# Side-chain replacements in a minibinder for an outer membrane protein chaperone

The target was an outer membrane protein chaperone from Pseudomonadota, possibly a single domain of it: MAAQKKLEREFAARQQDLQKLAKQARDLQSQLDKDGVTMSDSERKNKERELGNHSRELQRKEREFREDLNLRRNEELGQIQERARKTIQDIARSEKFDLIVEQAVFVDSKIDITDRVMKALGGK

The starting design was a 65-residue minibinder: MSEKEELKASARMATFGMTPEEAEETYAKVPKGIVVPNPGSKSGFKKVALVDEKKFARLLYDLAQ

Predicted complex (target, then binder):
């Protein structure tokens, strides 16, 4: 199995775990709102501490997830960009293009080879 | 795993959790490439092409779906 597909599943699982942790924090807050009037001061303060600890852990895990995801997304994009660069250079040499540009104010659509480059990469 | 399937998996990871607009904004960039004439050209830039960076980013996002 390709390493990228395994990583995608791992990030999807981490995202689900974060959603689960976020739900648990909301449920703890709801219990405090619902039952706080009937709790002893000791019970209420313990629940508030538990929620605070849970929230800090959730924030830490959310930051770690975002940092890891950004790093991996940039690595994958860099590999795709390098393959695209090589593919474009191969097309330019074999078809004798003098110039291939990446931005223009206007071009005739017949000189747009974007779909051809994507197909050569194995996309479409 | 084929090159096509590897590209699709990489695209899914590269665009994970993004909207199409976020992918376009994040991955369409001003070109930093060097204009290199084809060695066989004798009259300057007669044969030119465009690889549209915004279109490329959208195609990559579409592949990931």
């Amino acid at each position: 199995m390709a390493a990228q597909k395994k990583l995608e599943r791992e990030f999807a699982a981490r995202q689900q775990d974060l959603q689960k942790l976020a739900k648990q924090a909301r449920d703890l807050q709801s219990q405090l709102d619902k039952d706080g009037v009937t709790m002893s001061d000791s019970e209420r303060k313990n629940k508030e501490r538990e929620l605070g600890n849970h929230s800090r852990e959730l924030q830490r895990k959310e930051r770690e997830f975002r940092e890891d995801l950004n790093l991996r997304r940039n690595e994958e994009l860099g590999q795709i960009q390098e393959r695209a660069r090589k593919t474009i250079q191969d097309i330019a040499r074999s078809e004798k293009f003098d110039l291939i540009v990446e931005q223009a104010v206007f071009v005739d659509s017949k000189i747009d080879i974007t779909d051809r480059v994507m197909k050569a990469l194995g996309g479409k | 795993m084929s090159e096509k399937e590897e590209l699709k998996a990489s695209a899914r990871m590269a665009t994970f959790g993004m909207t199409p607009e976020e992918a376009e904004e994040t991955y369409a960039k001003v070109p930093k490439g060097i204009v290199v004439p084809n060695p066989g050209s004798k009259s300057g830039f007669k044969k030119v092409a465009l690889v549209d960076e915004k279109k490329f980013a959208r195609l990559l996002y579409d592949l990931a779906q």

The binder's first helix and the following loop lay against a helical face of the target that included E8, F11, R73, E76 and I80. Its strand, K47 to V51, paired with the target backbone at L99, V101, I111 and I113, and its third helix covered target T114, M118 and L121.

All structures and binding effects here were computed, and however plausible, none was measured. Each candidate was built on the best design so far, called the template.

## Candidate 1: S10R + F56Y

The predicted binding call for S10R + F56Y was a large loss. In the template's first helix, S10 hydrogen-bonded to target Q4 and E76, while F56 in the third rested on nonpolar residues including I80, M118 and L121. No reliable complex emerged. Crowding by arginine or burial of the tyrosine hydroxyl could have been responsible.

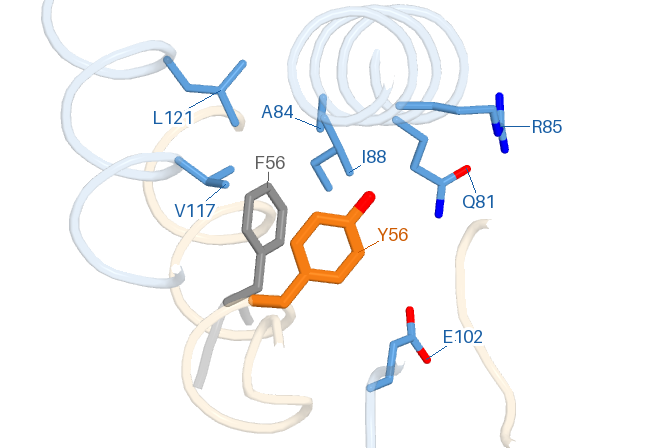
F56Y near target A84, I88, V117 and L121, with the old side chain gray, the new one orange and target residues blue. These views use one predicted model apiece and draw its polar contacts as dashes; the text counts only contacts that most of the models share.

## Candidate 2: R12A + L60R

R12A + L60R versus the template in predicted binding: a large advantage to the template. Binder R12 had touched target E8, and L60 had lain against I80 and M118. The candidate could not be placed with confidence. It removed a charge beside an acid and added one on a greasy surface, and either might have hurt.

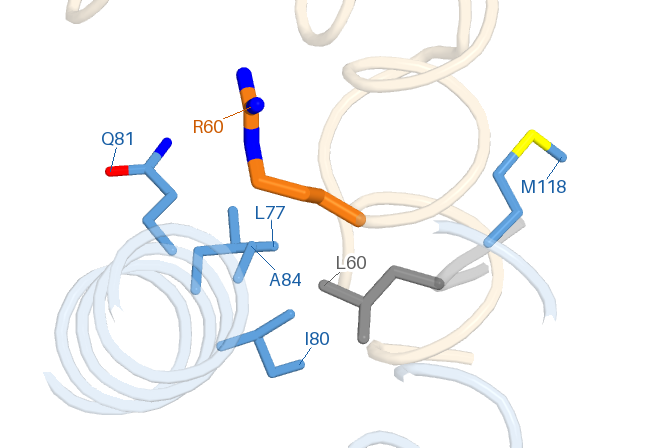
L60R near target L77, I80 and M118.

## Candidate 3: I34F + E53R

In simulations, I34F + E53R was predicted to bind more favorably than the template. Binder loop residue I34 had no steady partner, whereas F34 touched target E102. In the third helix, E53 had held a negative charge near that same glutamate, and R53 formed a salt bridge with it. Turning repulsion into attraction probably helped, though neither replacement was tried alone. Both were carried forward.

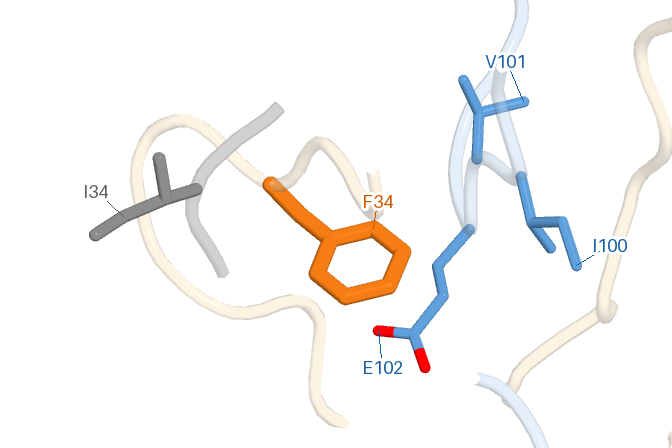
I34F near target I100, V101 and E102, with the old binder laid onto the new pose.

## Candidate 4: A9Y

The computed binding call for A9Y was essentially no change. In the binder's first helix, A9 only grazed target M1, Q4 and K5. Tyrosine settled against K5, but a ring beside a flexible lysine apparently added little. The template was retained.

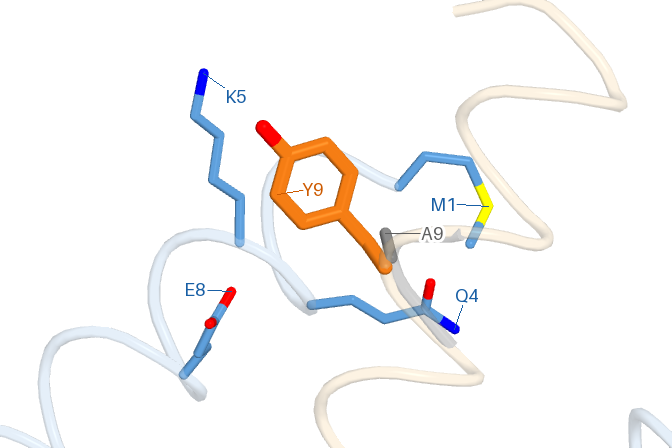
A9Y near target M1, Q4, K5 and E8.

## Candidate 5: R12W

R12W versus the template in modelled binding: a large advantage to the template. Binder R12 had formed a salt bridge with target E8, and tryptophan left the docking uncertain. Together with candidate 2, this suggested that the charge pair mattered, although the ring's bulk may also have interfered.

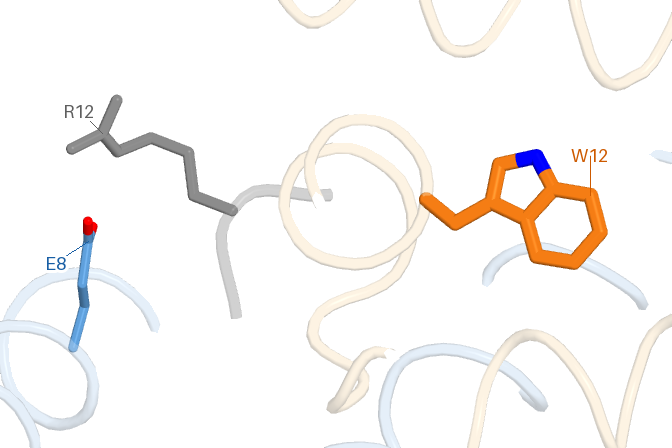
R12W near target E8, with the variant laid onto the earlier design's pose.

## Candidate 6: A49T

In simulations, A49T was predicted to bind less favorably than the template. On the binder's strand, A49 faced target F97, I100 and I113 and shared backbone hydrogen bonds with L99 and V101. Threonine kept these and added a hydrogen bond to the I111 backbone, so the contacts did not explain the loss. The nonpolar niche may have been too tight for anything larger than alanine.

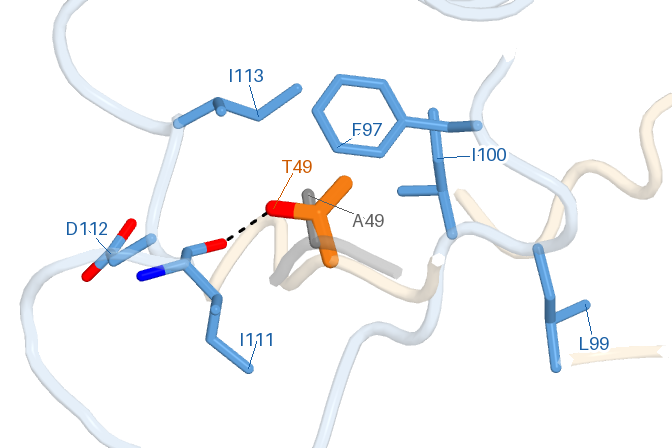
A49T near target F97, I100, I111 and I113.

## Candidate 7: A49W + D52T

The predicted binding call for A49W + D52T was a loss. Binder W49 touched target E102, giving up alanine's nonpolar niche and backbone pairing. Just past the strand, T52 removed a like charge near target D112 but lost the backbone hydrogen bond to T114. Limited room at position 49 again fitted the result, though D52T may have contributed.

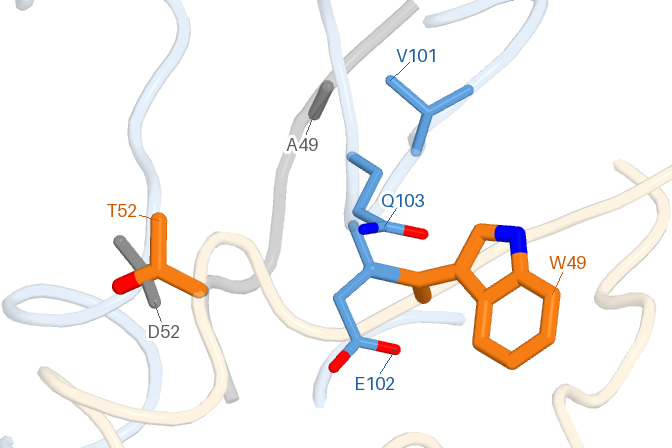
A49W + D52T near target V101, E102 and Q103, with the old binder laid onto the new pose.

## Candidate 8: F16Y

F16Y versus the template in predicted binding: roughly a tie. Binder loop residue F16 sat among target E8, F11, A12 and L69. Tyrosine kept most of that packing and hydrogen-bonded to Q15 and the A12 backbone. The new bonds perhaps only repaid the cost of taking the hydroxyl out of water, and F16 stayed.

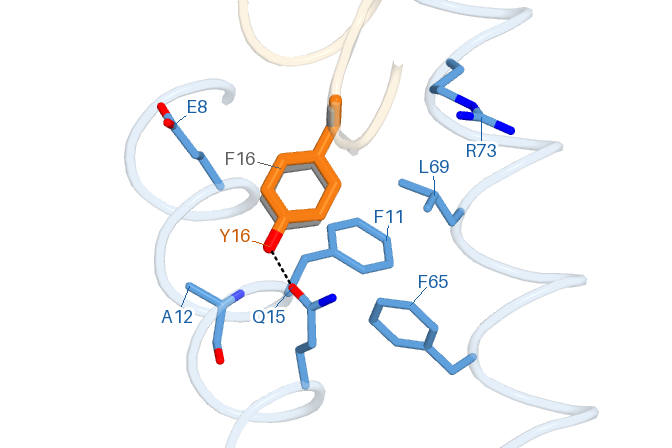
F16Y near target F11, A12, Q15 and L69.

## Candidate 9: A14P + K55L

In simulations, A14P + K55L was predicted to bind far less favorably than the template. Binder A14 had rested on target E76 and L77, and K55 had formed salt bridges with D112 and D115. No dependable binding mode was found. Proline could have distorted the first helix, and leucine could not pair with the acids, but these effects were not separated.

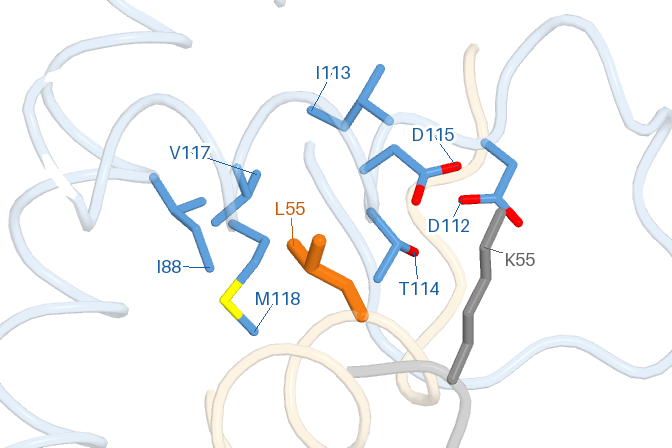
K55L near target D112, T114 and D115, with the variant laid onto the earlier design's pose.

## Candidate 10: V30M

The computed binding call for V30M was about even. In the binder's second helix, V30 had no consistent partner, while the longer methionine reached target L77 and Q81. A backbone hydrogen bond between binder K47 and target L99 was lost, possibly offsetting the new packing. Valine remained.

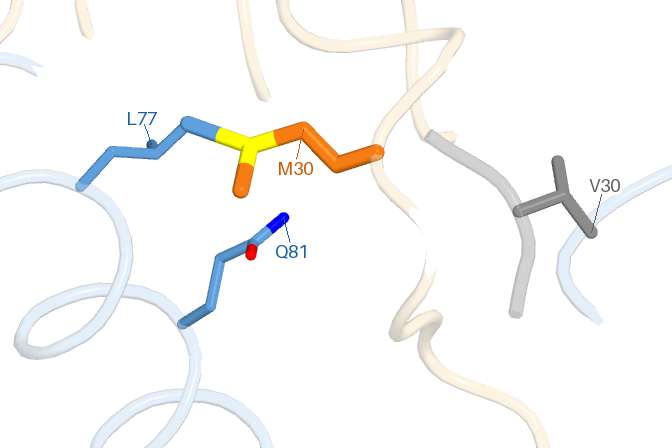
V30M near target L77 and Q81, with the old binder laid onto the new pose.

## Candidate 11: L60I

L60I versus the template in modelled binding: near enough a tie. Binder L60 contacted target I80, and isoleucine contacted both I80 and M118. The patch seemed to accept either nonpolar shape, consistent with the suspicion that arginine had suited it poorly in candidate 2. Leucine was kept.

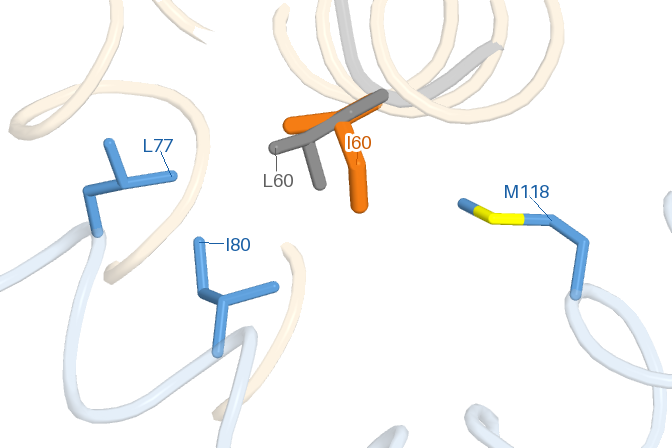
L60I near target L77, I80 and M118.

## Candidate 12: Y27D

In simulations, Y27D was predicted to bind much less favorably than the template. From the binder's second helix, Y27 had leaned on target L77. The aspartate variant gave no trustworthy arrangement. A short, charged side chain would cover leucine poorly, and losing the ring may also have unsettled the binder's own fold.

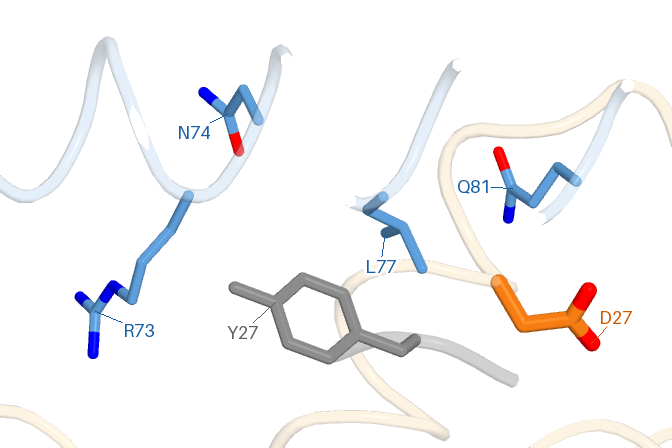
Y27D near target R73, L77 and Q81, with the variant laid onto the earlier design's pose.

## Candidate 13: A11L

The predicted binding call for A11L was a large gain. In the binder's first helix, A11 scarcely reached target I80, whereas leucine packed against it, probably filling a nonpolar gap. The surroundings shifted too: binder L7 left I80, T26 took over from Y27 against target L77, and the K29 backbone hydrogen-bonded to target Q81. This candidate became the template.

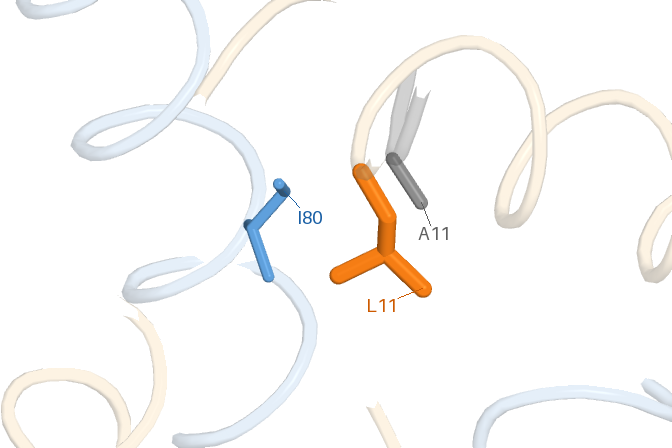
A11L beside target I80.

## Candidate 14: E3D

E3D versus the template in computed binding: effectively a tie. Near the binder's N-terminus, E3 hydrogen-bonded through its backbone to target R83 and touched G123. The shorter aspartate lost the G123 contact but kept the bond, which presumably did not depend on side-chain length. E3 was retained.

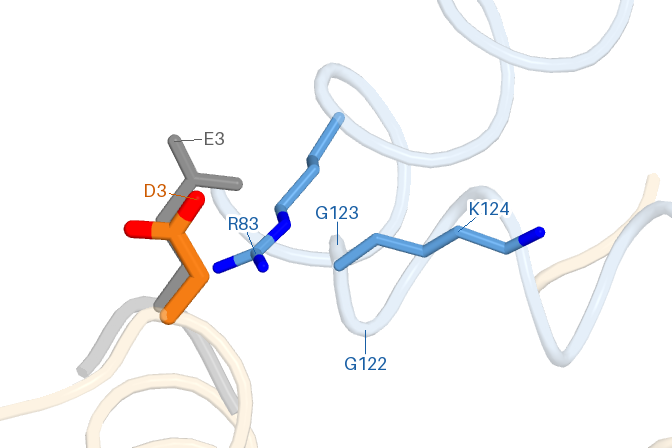
E3D near target R83, G122 and G123.

## Candidate 15: V51I

In simulations, V51I was predicted to bind about as favorably as the template. On the binder's strand, V51 met target I113 and V117, and isoleucine extended to I88 and I100 as well. However, binder R53 lost its backbone hydrogen bond to target E102, which may have cancelled any benefit. The replacement was not adopted.

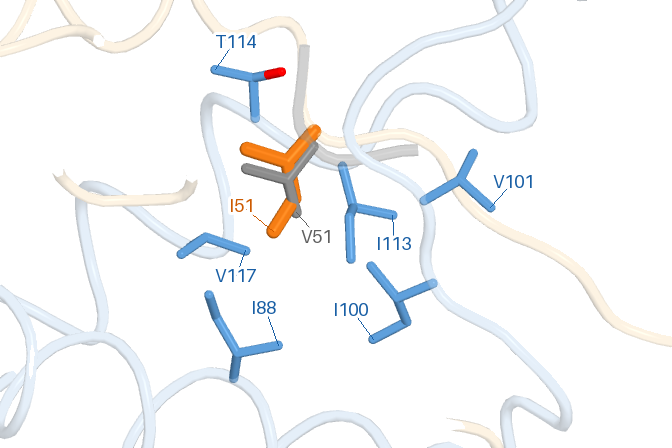
V51I near target I88, I100, I113 and V117.

## Candidate 16: L50I

The modelled binding call for L50I was a gain. Both binder side chains touched target V101, E102, Q103, V107 and D112, with the same backbone pairing to I111 and I113, so direct contacts did not explain it. Isoleucine's β-branching may have steadied the strand. The nearby binder loop also adjusted, bringing V36 onto target F97 and D98, and F34 from R85 to Q89. L50I was carried forward.

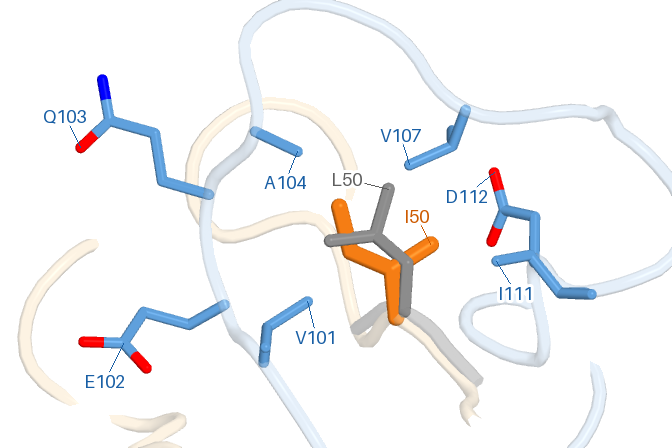
L50I near target V101, Q103, V107 and D112.

## Candidate 17: P37I

P37I versus the template in predicted binding: approximately a tie. Binder loop residue P37 made no lasting contact, and isoleucine merely brushed target D98 and L99. Binder N38 gained contact with D98, while F34 and V36 lost backbone hydrogen bonds to the target. The loop seemed to rearrange without net benefit, and proline stayed.

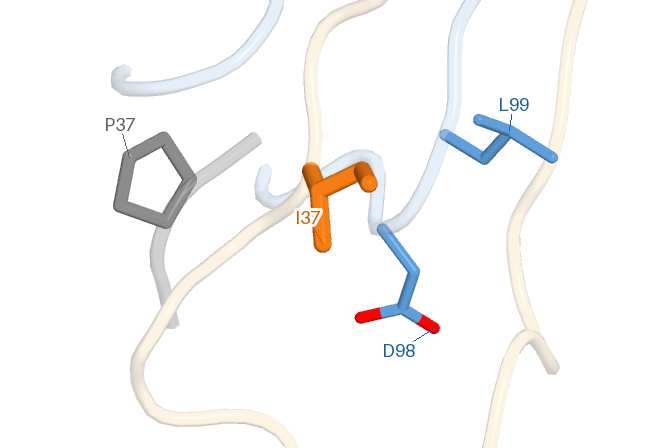
P37I near target D98 and L99, with the old binder laid onto the new pose.

## Candidate 18: L63I

In simulations, L63I was predicted to bind about as well as the template. Near the end of the binder's third helix, L63 lay against target M118, which isoleucine hardly reached. This peripheral contact probably contributed little, and the template stood.

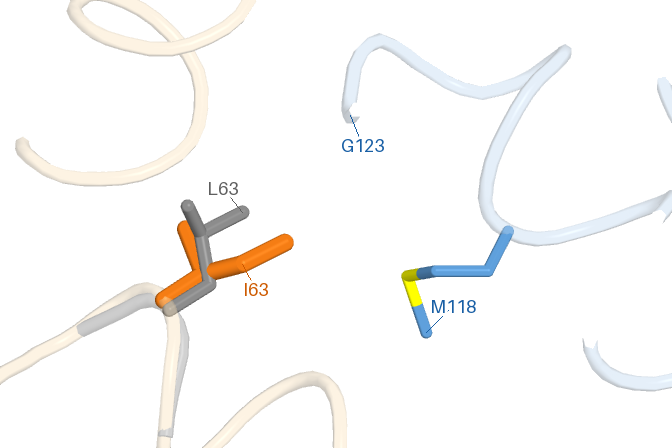
L63I near target M118 and G123.

## The resulting design and the target's preferences

The best design was candidate 16, carrying A11L + I34F + L50I + E53R. It had a confidently modelled interface and was predicted to bind far better than the start.

Its sequence was: MSEKEELKASLRMATFGMTPEEAEETYAKVPKGFVVPNPGSKSGFKKVAIVDRKKFARLLYDLAQ

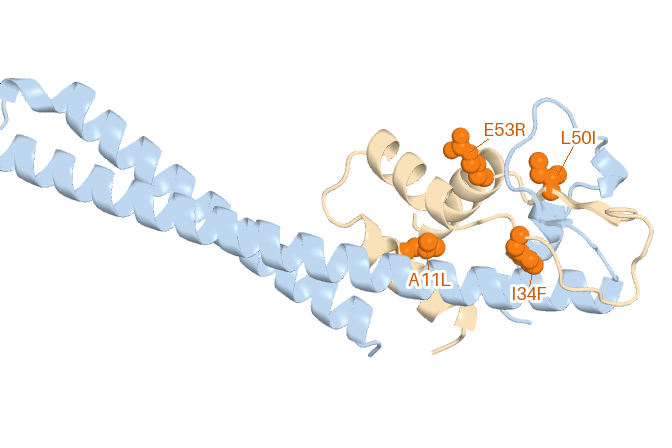
The final complex, with the target pale blue, the binder pale orange and the side chains that differ from the start as orange spheres.

The predictions favored a binder strand paired with the target backbone, with small A49 facing target F97 and I113, β-branched I50, and valine or isoleucine at 51. Around it they favored nonpolar cover, most clearly binder L11 on target I80. Binder F16 and M13 lay by target F11, F34 finally met target I88 and I100, and F56 and L60 covered target M118.

The favored designs also answered the target's acids with basic residues: binder R12 at E8, K55 at D112 and D115, and R53 near E102. Only R12 was probed alone, and in the final model R53 hydrogen-bonded to target Q103 and no longer showed its salt bridge.

Extra contacts at binder positions 9, 16, 30 and 51 brought no clear predicted benefit. The predictions argued against enlarging A49, replacing R12 or putting aspartate at 27. On the weaker evidence of paired replacements, they also disfavored proline in the first helix, arginine at 10, loss of K55, and polar or charged groups at 56 and 60.